Designing a helical minibinder against a bacterial nuclease

A phenylalanine on a strand of this bacterial nuclease marks the binding site, with a tyrosine and several basic residues nearby. Every structure and binding outcome here is predicted by computer, and none comes from an experiment.

Target sequence: MTLKNTYIYNAFVHKVVDGDTFDVTIDLGFSVTSFQRIRLYGIDAYETSLRRGTTPEEKEKGLAAKHLLQERLEGKNVVLETIQDKQGKYGRYLANVYIDGESVADILTKHAFVKQ

Starting binder sequence: LAELEREVVHTENALRFLALNMRVIRRNIRAAQRDIAAGPTEENLDAYADLVDQLQTGRNQRRDLQRQLRRVRREYRRARRLAQ

This is the structural model for those sequences.
């Protein structure tokens, strides 16, 4: 029984771009793969650059979040649950991300690395 | 031998799909450039920077897959010669 459209995939993380954005290769099955940039759903991560009006304190938190995620995710397999199975104007997907059964959003929240 | 042949095909397919994804990224870069020329905003400048960075990750992956393909093809050819 299919309850609703749910898109759940295994993916390999190549690069943590910042505290909510990752470059991945997604396994679509049938020997098909897709290289995509994924944005983490449901959180607003601190920026890693002062260029966008970010305070030094916010930048420090953003870099700490990025480093934590690099340690936990880079070179690892994750599970993606996509929220929107379509690309926006510039080709970005939004997803929940899980590593070893643990929500990445929850990891960031526990370390107080998210805004709001 | 059969395992090596499958690995060659798998790596070739990965390169094909990556090339397709990279063409889309380049198209989106051109779209962002046009949007910036029409009126720079924080959004379209950020999008452009993100796309360029993503393309660089793609280039790195392409290089790794190309090295892998050369390695696996060499192993396949050697194994084929030994099994002849």

The binder's first helix lies along target Val32, Phe35 and Tyr90, while its second also reaches target His14 and Arg37. All replacements are in the binder, and each trial is compared with the best design so far.

1. Problem: Binder Ala31 grazes target Tyr90, Glu42 grazes target Arg52, and Leu51 rests against target Tyr90. What happens to predicted binding with p.Ala31Ser, p.Glu42Tyr and p.Leu51Trp? Solution: It gets far weaker, and no reliable pose emerges. Tryptophan may crowd the target tyrosine, but no single replacement can be blamed.

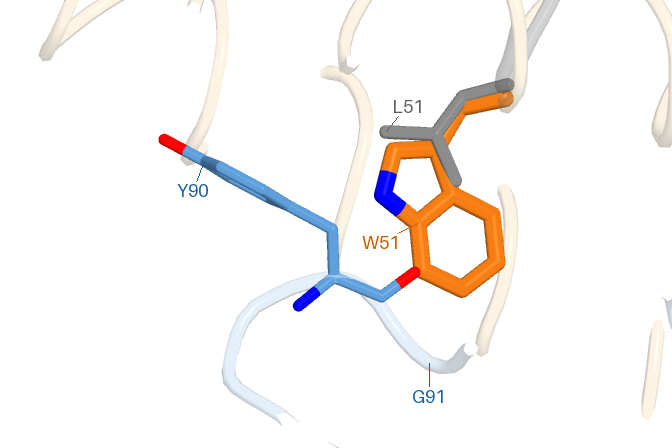
Binder p.Leu51Trp near target Tyr90 and Gly91, overlaid on the earlier pose, with the old side chain gray, the new one orange and the target blue. Here and below, any dashes link polar atoms that lie close in one sampled model; the text counts only contacts that most of the models share.

2. Problem: Binder Glu42 only brushes target Arg52. Is predicted binding lost with p.Glu42Ala? Solution: No, it is preserved. Alanine makes no lasting contact, and binder Asp50 gains a salt bridge to target Arg37. The glutamate seems dispensable, but the starting design stays.

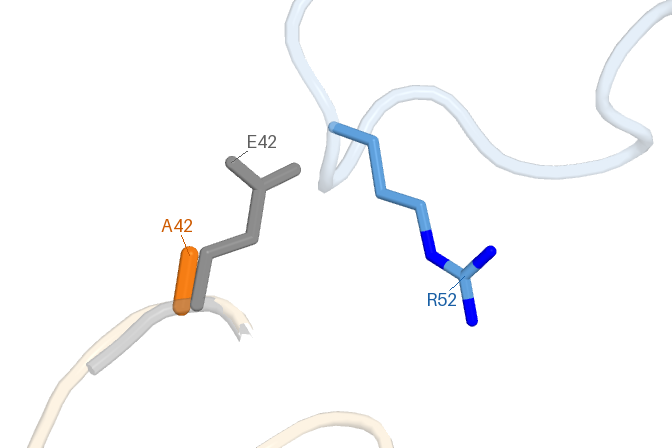
Binder p.Glu42Ala beside target Arg52.

3. Problem: Binder Gln54 lies against target Phe35 and Arg37. Should p.Gln54Gly be considered a predicted downgrade? Solution: Yes, a large one, with no dependable placement. Glycine probably leaves a gap in the interface and may loosen the helix.

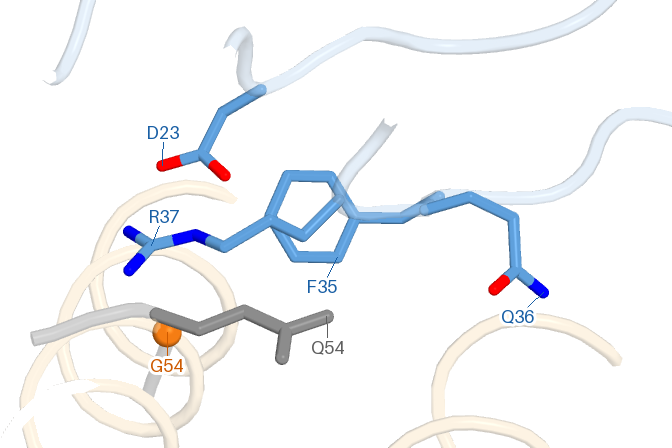
Binder p.Gln54Gly near target Asp23, Phe35, Gln36 and Arg37.

4. Problem: Binder Val9 has no lasting target contact. State whether p.Val9Phe is predicted to be favourable or unfavourable. Solution: Favourable, and it is carried forward. Phenylalanine skims target Ser31, to which binder His10 now hydrogen-bonds. Such light contact does not fully explain the gain.

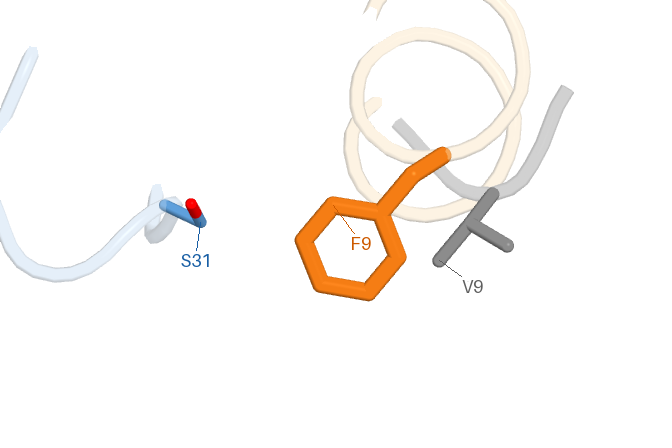
Binder p.Val9Phe beside target Ser31.

5. Problem: Binder Asp35 forms a salt bridge with target Lys89 and a hydrogen bond with target Tyr90. Binder Asp46 pairs with target Arg51 and Arg52, and binder Leu51 touches target Tyr90. What happens to modelled binding with p.Asp35Lys, p.Asp46Trp and p.Leu51Lys? Solution: It falls sharply, leaving the pose uncertain. Removing two acids and adding two lysines probably suits these basic loops poorly, though the effects cannot be separated.

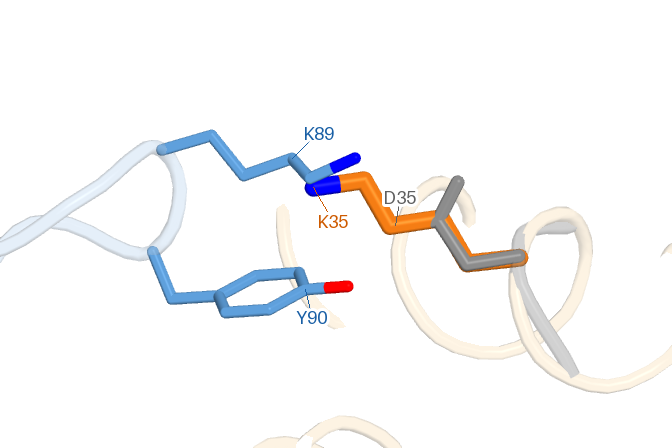
Binder p.Asp35Lys near target Lys89 and Tyr90, overlaid on the earlier pose.

6. Problem: Binder Phe9 skims target Ser31, Ile25 leans on target Phe35, and Asp35 holds target Lys89 and Tyr90. Is predicted binding lost with p.Phe9Met, p.Ile25Ala and p.Asp35Lys? Solution: Yes, it declines steeply, with no convincing pose. Charge repulsion at target Lys89 and thinner cover over target Phe35 are both plausible causes.

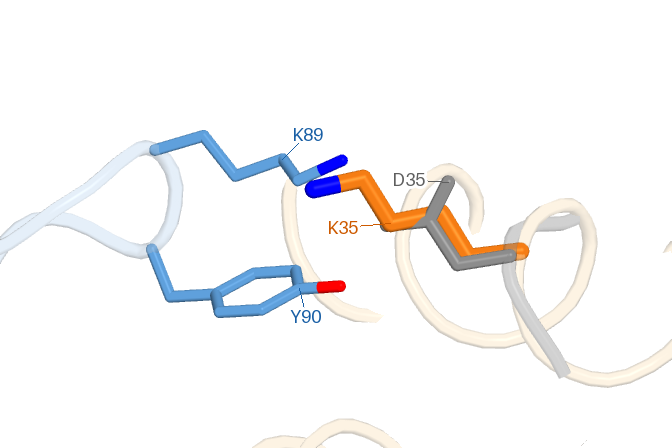
Binder p.Asp35Lys with target Lys89 and Tyr90, superimposed on the earlier pose.

7. Problem: Binder Asn21 touches target Ser34 and Phe35, hydrogen-bonding to the latter's backbone. Binder Glu42 now pairs with target Arg52, and binder Ala47 meets target Tyr90. Do p.Asn21His, p.Glu42Tyr and p.Ala47Ile make a predicted downgrade? Solution: Yes, a severe one, without a trustworthy pose. Larger side chains may not fit at position 21 or 47, but neither is tested alone here.

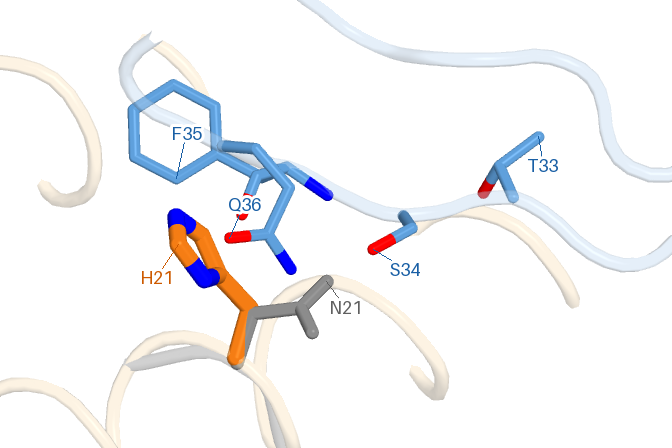
Binder p.Asn21His along target Thr33 to Gln36, overlaid on the earlier pose.

8. Problem: Binder Asn21 sits against target Ser34 and Phe35 and bonds to the strand's backbone. State whether p.Asn21Tyr alone is predicted to be favourable or unfavourable. Solution: Strongly unfavourable, and no clear pose remains. The ring is probably too bulky where a short polar side chain reaches the backbone.

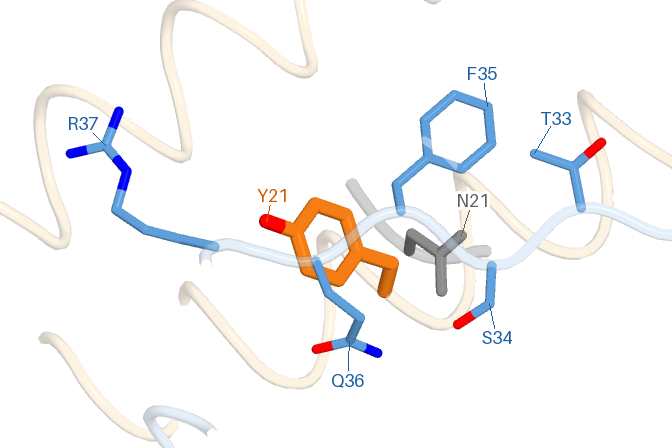
Binder p.Asn21Tyr along target Thr33 to Arg37.

9. Problem: Binder Phe9 grazes target Ser31, Glu42 pairs with target Arg52, and Asp46 pairs with target Arg51 and Arg52. What happens to predicted binding with p.Phe9Tyr, p.Glu42Tyr and p.Asp46Gln? Solution: It is roughly unchanged, so none is kept. Binder Tyr9 still grazes target Ser31, Tyr42 rests on target Arg51, and Gln46 loses contact. The salt bridges seem expendable, unless the new packing offsets their loss.

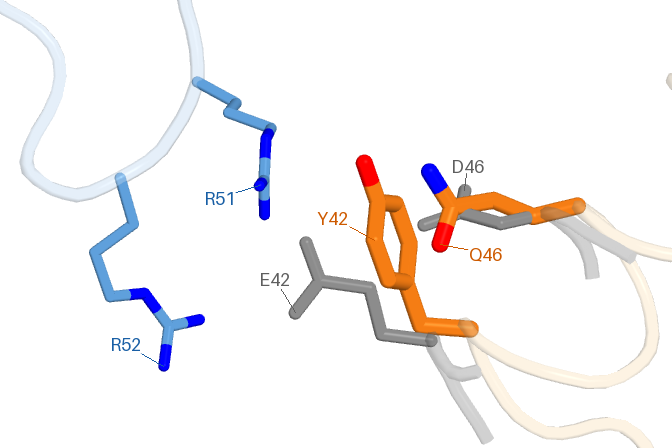
Binder p.Glu42Tyr and p.Asp46Gln beside target Arg51 and Arg52.

10. Problem: Binder Asp50 makes a backbone hydrogen bond with target Arg37. Is modelled binding lost with p.Asp50Ser? Solution: No, it holds, and the best design so far stays. Serine keeps that bond and adds another to the same arginine, suggesting that a negative charge is optional here.

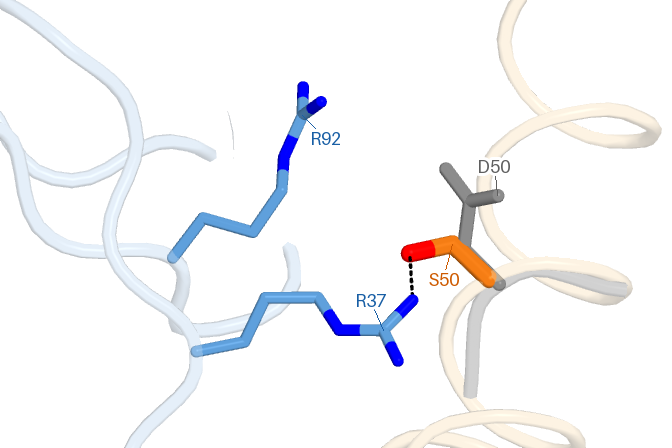
Binder p.Asp50Ser near target Arg37 and Arg92.

11. Problem: Binder Asn13 brushes target Ser31, Ile25 contacts target Phe35, and Asn28 contacts target Tyr90. Are p.Asn13Thr, p.Ile25Trp and p.Asn28Tyr a predicted downgrade? Solution: Yes. Binder Thr13 and Trp25 keep the old partners, while Tyr28 hydrogen-bonds to target Gln87 and lies along target Lys89 to Gly91. Binder Gln61 reaches target Phe35, but binder Asn21 stops packing against target Ser34 and Phe35. The added bulk may push the helix away from the strand.

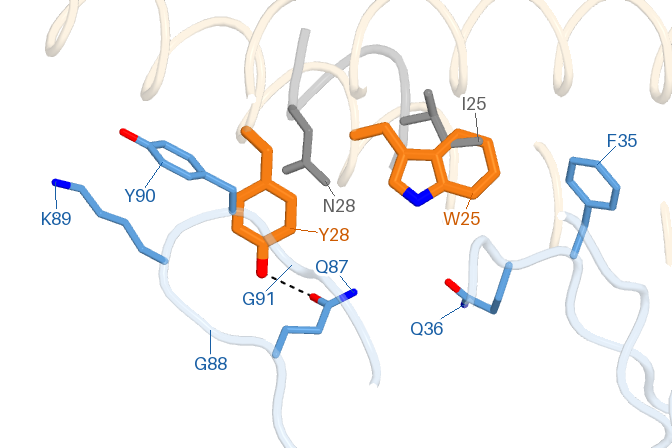
Binder p.Asn28Tyr and p.Ile25Trp near target Phe35, Gln36 and Gln87 to Gly91.

12. Problem: Binder Asn28 rests on target Tyr90. State whether p.Asn28Gln is predicted to be favourable or unfavourable. Solution: Neither; it looks neutral and is not kept. Glutamine only grazes target Lys86 and Tyr90, and binder Leu51 slips off that tyrosine. Some looser packing here seems tolerable.

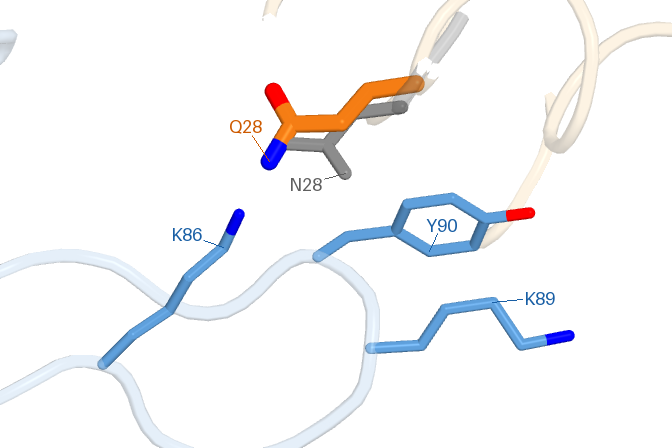
Binder p.Asn28Gln near target Lys86, Lys89 and Tyr90.

13. Problem: Binder Asp35 has its salt bridge to target Lys89 and hydrogen bond to target Tyr90. What happens to predicted binding with p.Asp35Tyr? Solution: It gets much weaker. The ring lies against both residues but makes neither bond, and binder His10 loses its bond to target Ser31. Packing apparently cannot replace the carboxylate, which also fits both trials with lysine here.

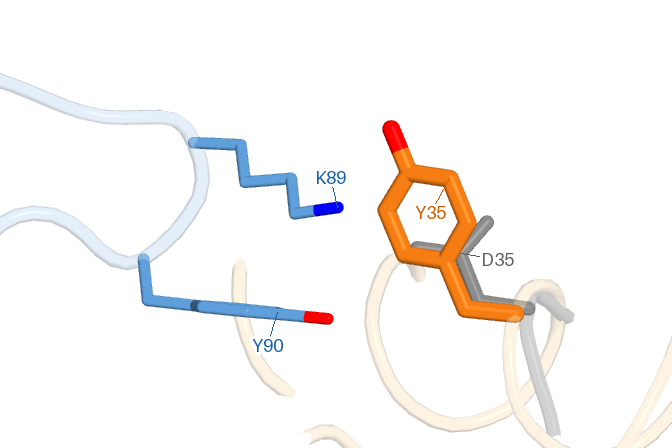
Binder p.Asp35Tyr beside target Lys89 and Tyr90.

14. Problem: Binder Gln54 contacts target Phe35 and Arg37. Is predicted binding lost with p.Gln54Phe? Solution: No, it is gained, and the replacement is carried forward. Phenylalanine keeps both partners and adds target Asp23 and Gln36, although binder Glu42 lets go of target Arg52. The ring probably fills space that glutamine partly occupies and glycine leaves empty.

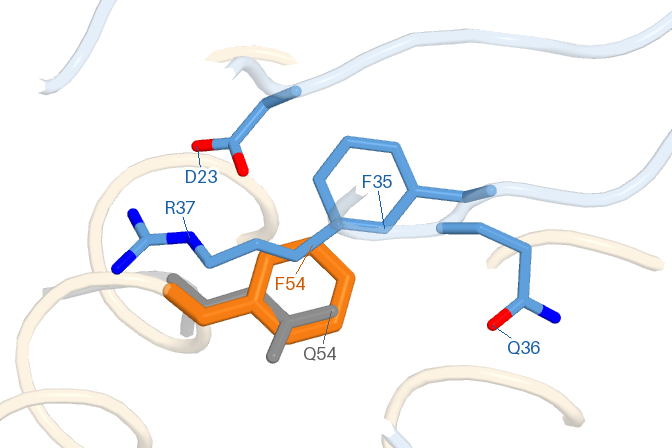
Binder p.Gln54Phe near target Asp23, Phe35, Gln36 and Arg37.

15. Problem: Binder Phe17 rests on target Val32, Asn21 touches target Ser34 and bonds to the backbone of target Phe35, and Gln61 hydrogen-bonds to target His14. Are p.Phe17Trp, p.Asn21Asp and p.Gln61Tyr a predicted downgrade? Solution: No, an upgrade, and all are carried forward. Binder Trp17 stays on target Val32 and adds a hydrogen bond to the backbone of target Ser31. Binder Asp21, similar in size to asparagine, keeps its backbone bond. Binder Tyr61 trades its hydrogen bond for packing on target His14 and Thr25. Any of these may contribute.

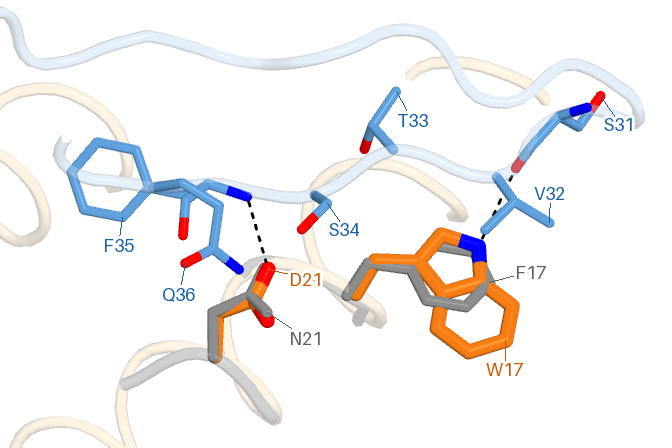
Binder p.Asn21Asp and p.Phe17Trp along target Ser31 to Gln36.

16. Problem: Binder Glu43 makes no lasting target contact. State whether p.Glu43Arg is predicted to be favourable or unfavourable. Solution: Neither, and it is not adopted. Arginine also stays clear of the target, which probably makes the charge reversal harmless.

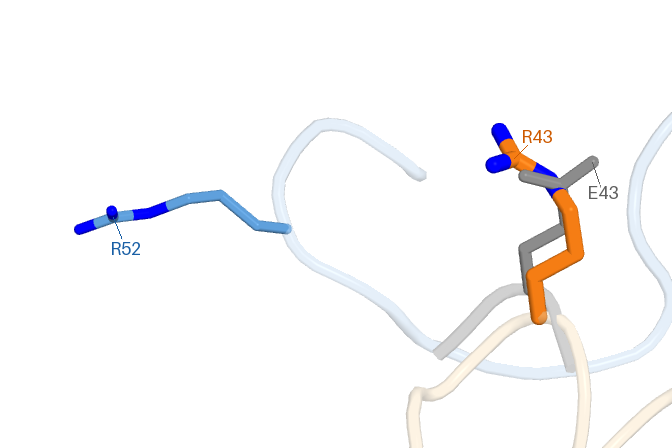
Binder p.Glu43Arg near target Arg52.

17. Problem: Binder Phe9 lightly touches target Ser31. What happens to predicted binding with p.Phe9Leu? Solution: Very little, and phenylalanine stays. Leucine makes no lasting contact, so the ring's touch appears unnecessary in this design.

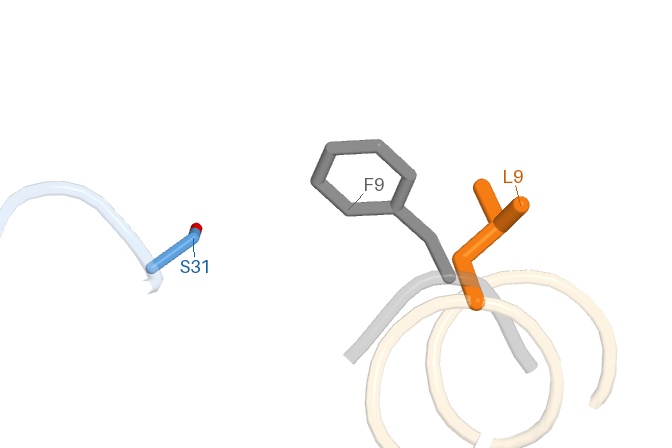
Binder p.Phe9Leu near target Ser31.

The best design overall comes from trial 15 and carries p.Val9Phe, p.Phe17Trp, p.Asn21Asp, p.Gln54Phe and p.Gln61Tyr. It is predicted to bind far better than the start, with a confidently modelled interface.

Final binder sequence: LAELEREVFHTENALRWLALDMRVIRRNIRAAQRDIAAGPTEENLDAYADLVDFLQTGRNYRRDLQRQLRRVRREYRRARRLAQ

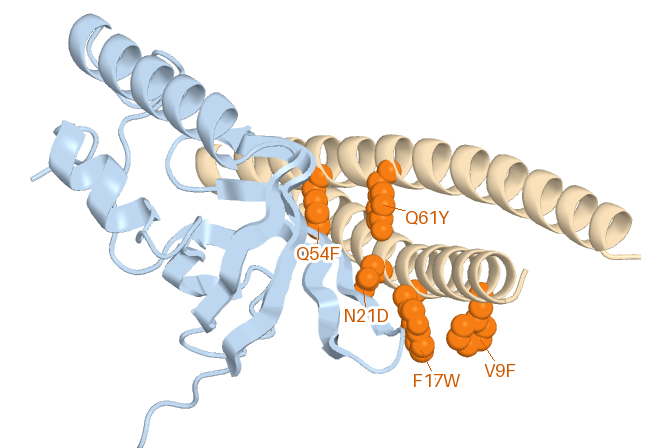
The final complex, with the target pale blue, the binder pale orange and the side chains that differ from the start as orange spheres.

The predictions favour a binder that surrounds target Phe35 and anchors the loop at target Lys89 and Tyr90. The clearest preferences are phenylalanine at binder position 54, a short hydrogen-bonding side chain at 21 and aspartate at 35. Tryptophan at 17 and tyrosine at 61 are favoured as part of a set with Asp21. Binder Leu18 and Ile25 cover target Phe35, Ala32, Ala47 and Leu51 flank target Tyr90, and Asp53 pairs with target Lys15 and Arg37, though none of these is tested alone.

Binder positions 42, 43, 46 and 50 appear not to need an acid, and position 9 accepts several large side chains. The predictions argue against glycine at 54, a bulky ring at 21, losing the carboxylate at 35 and, less certainly, enlarging 25 and 28 together.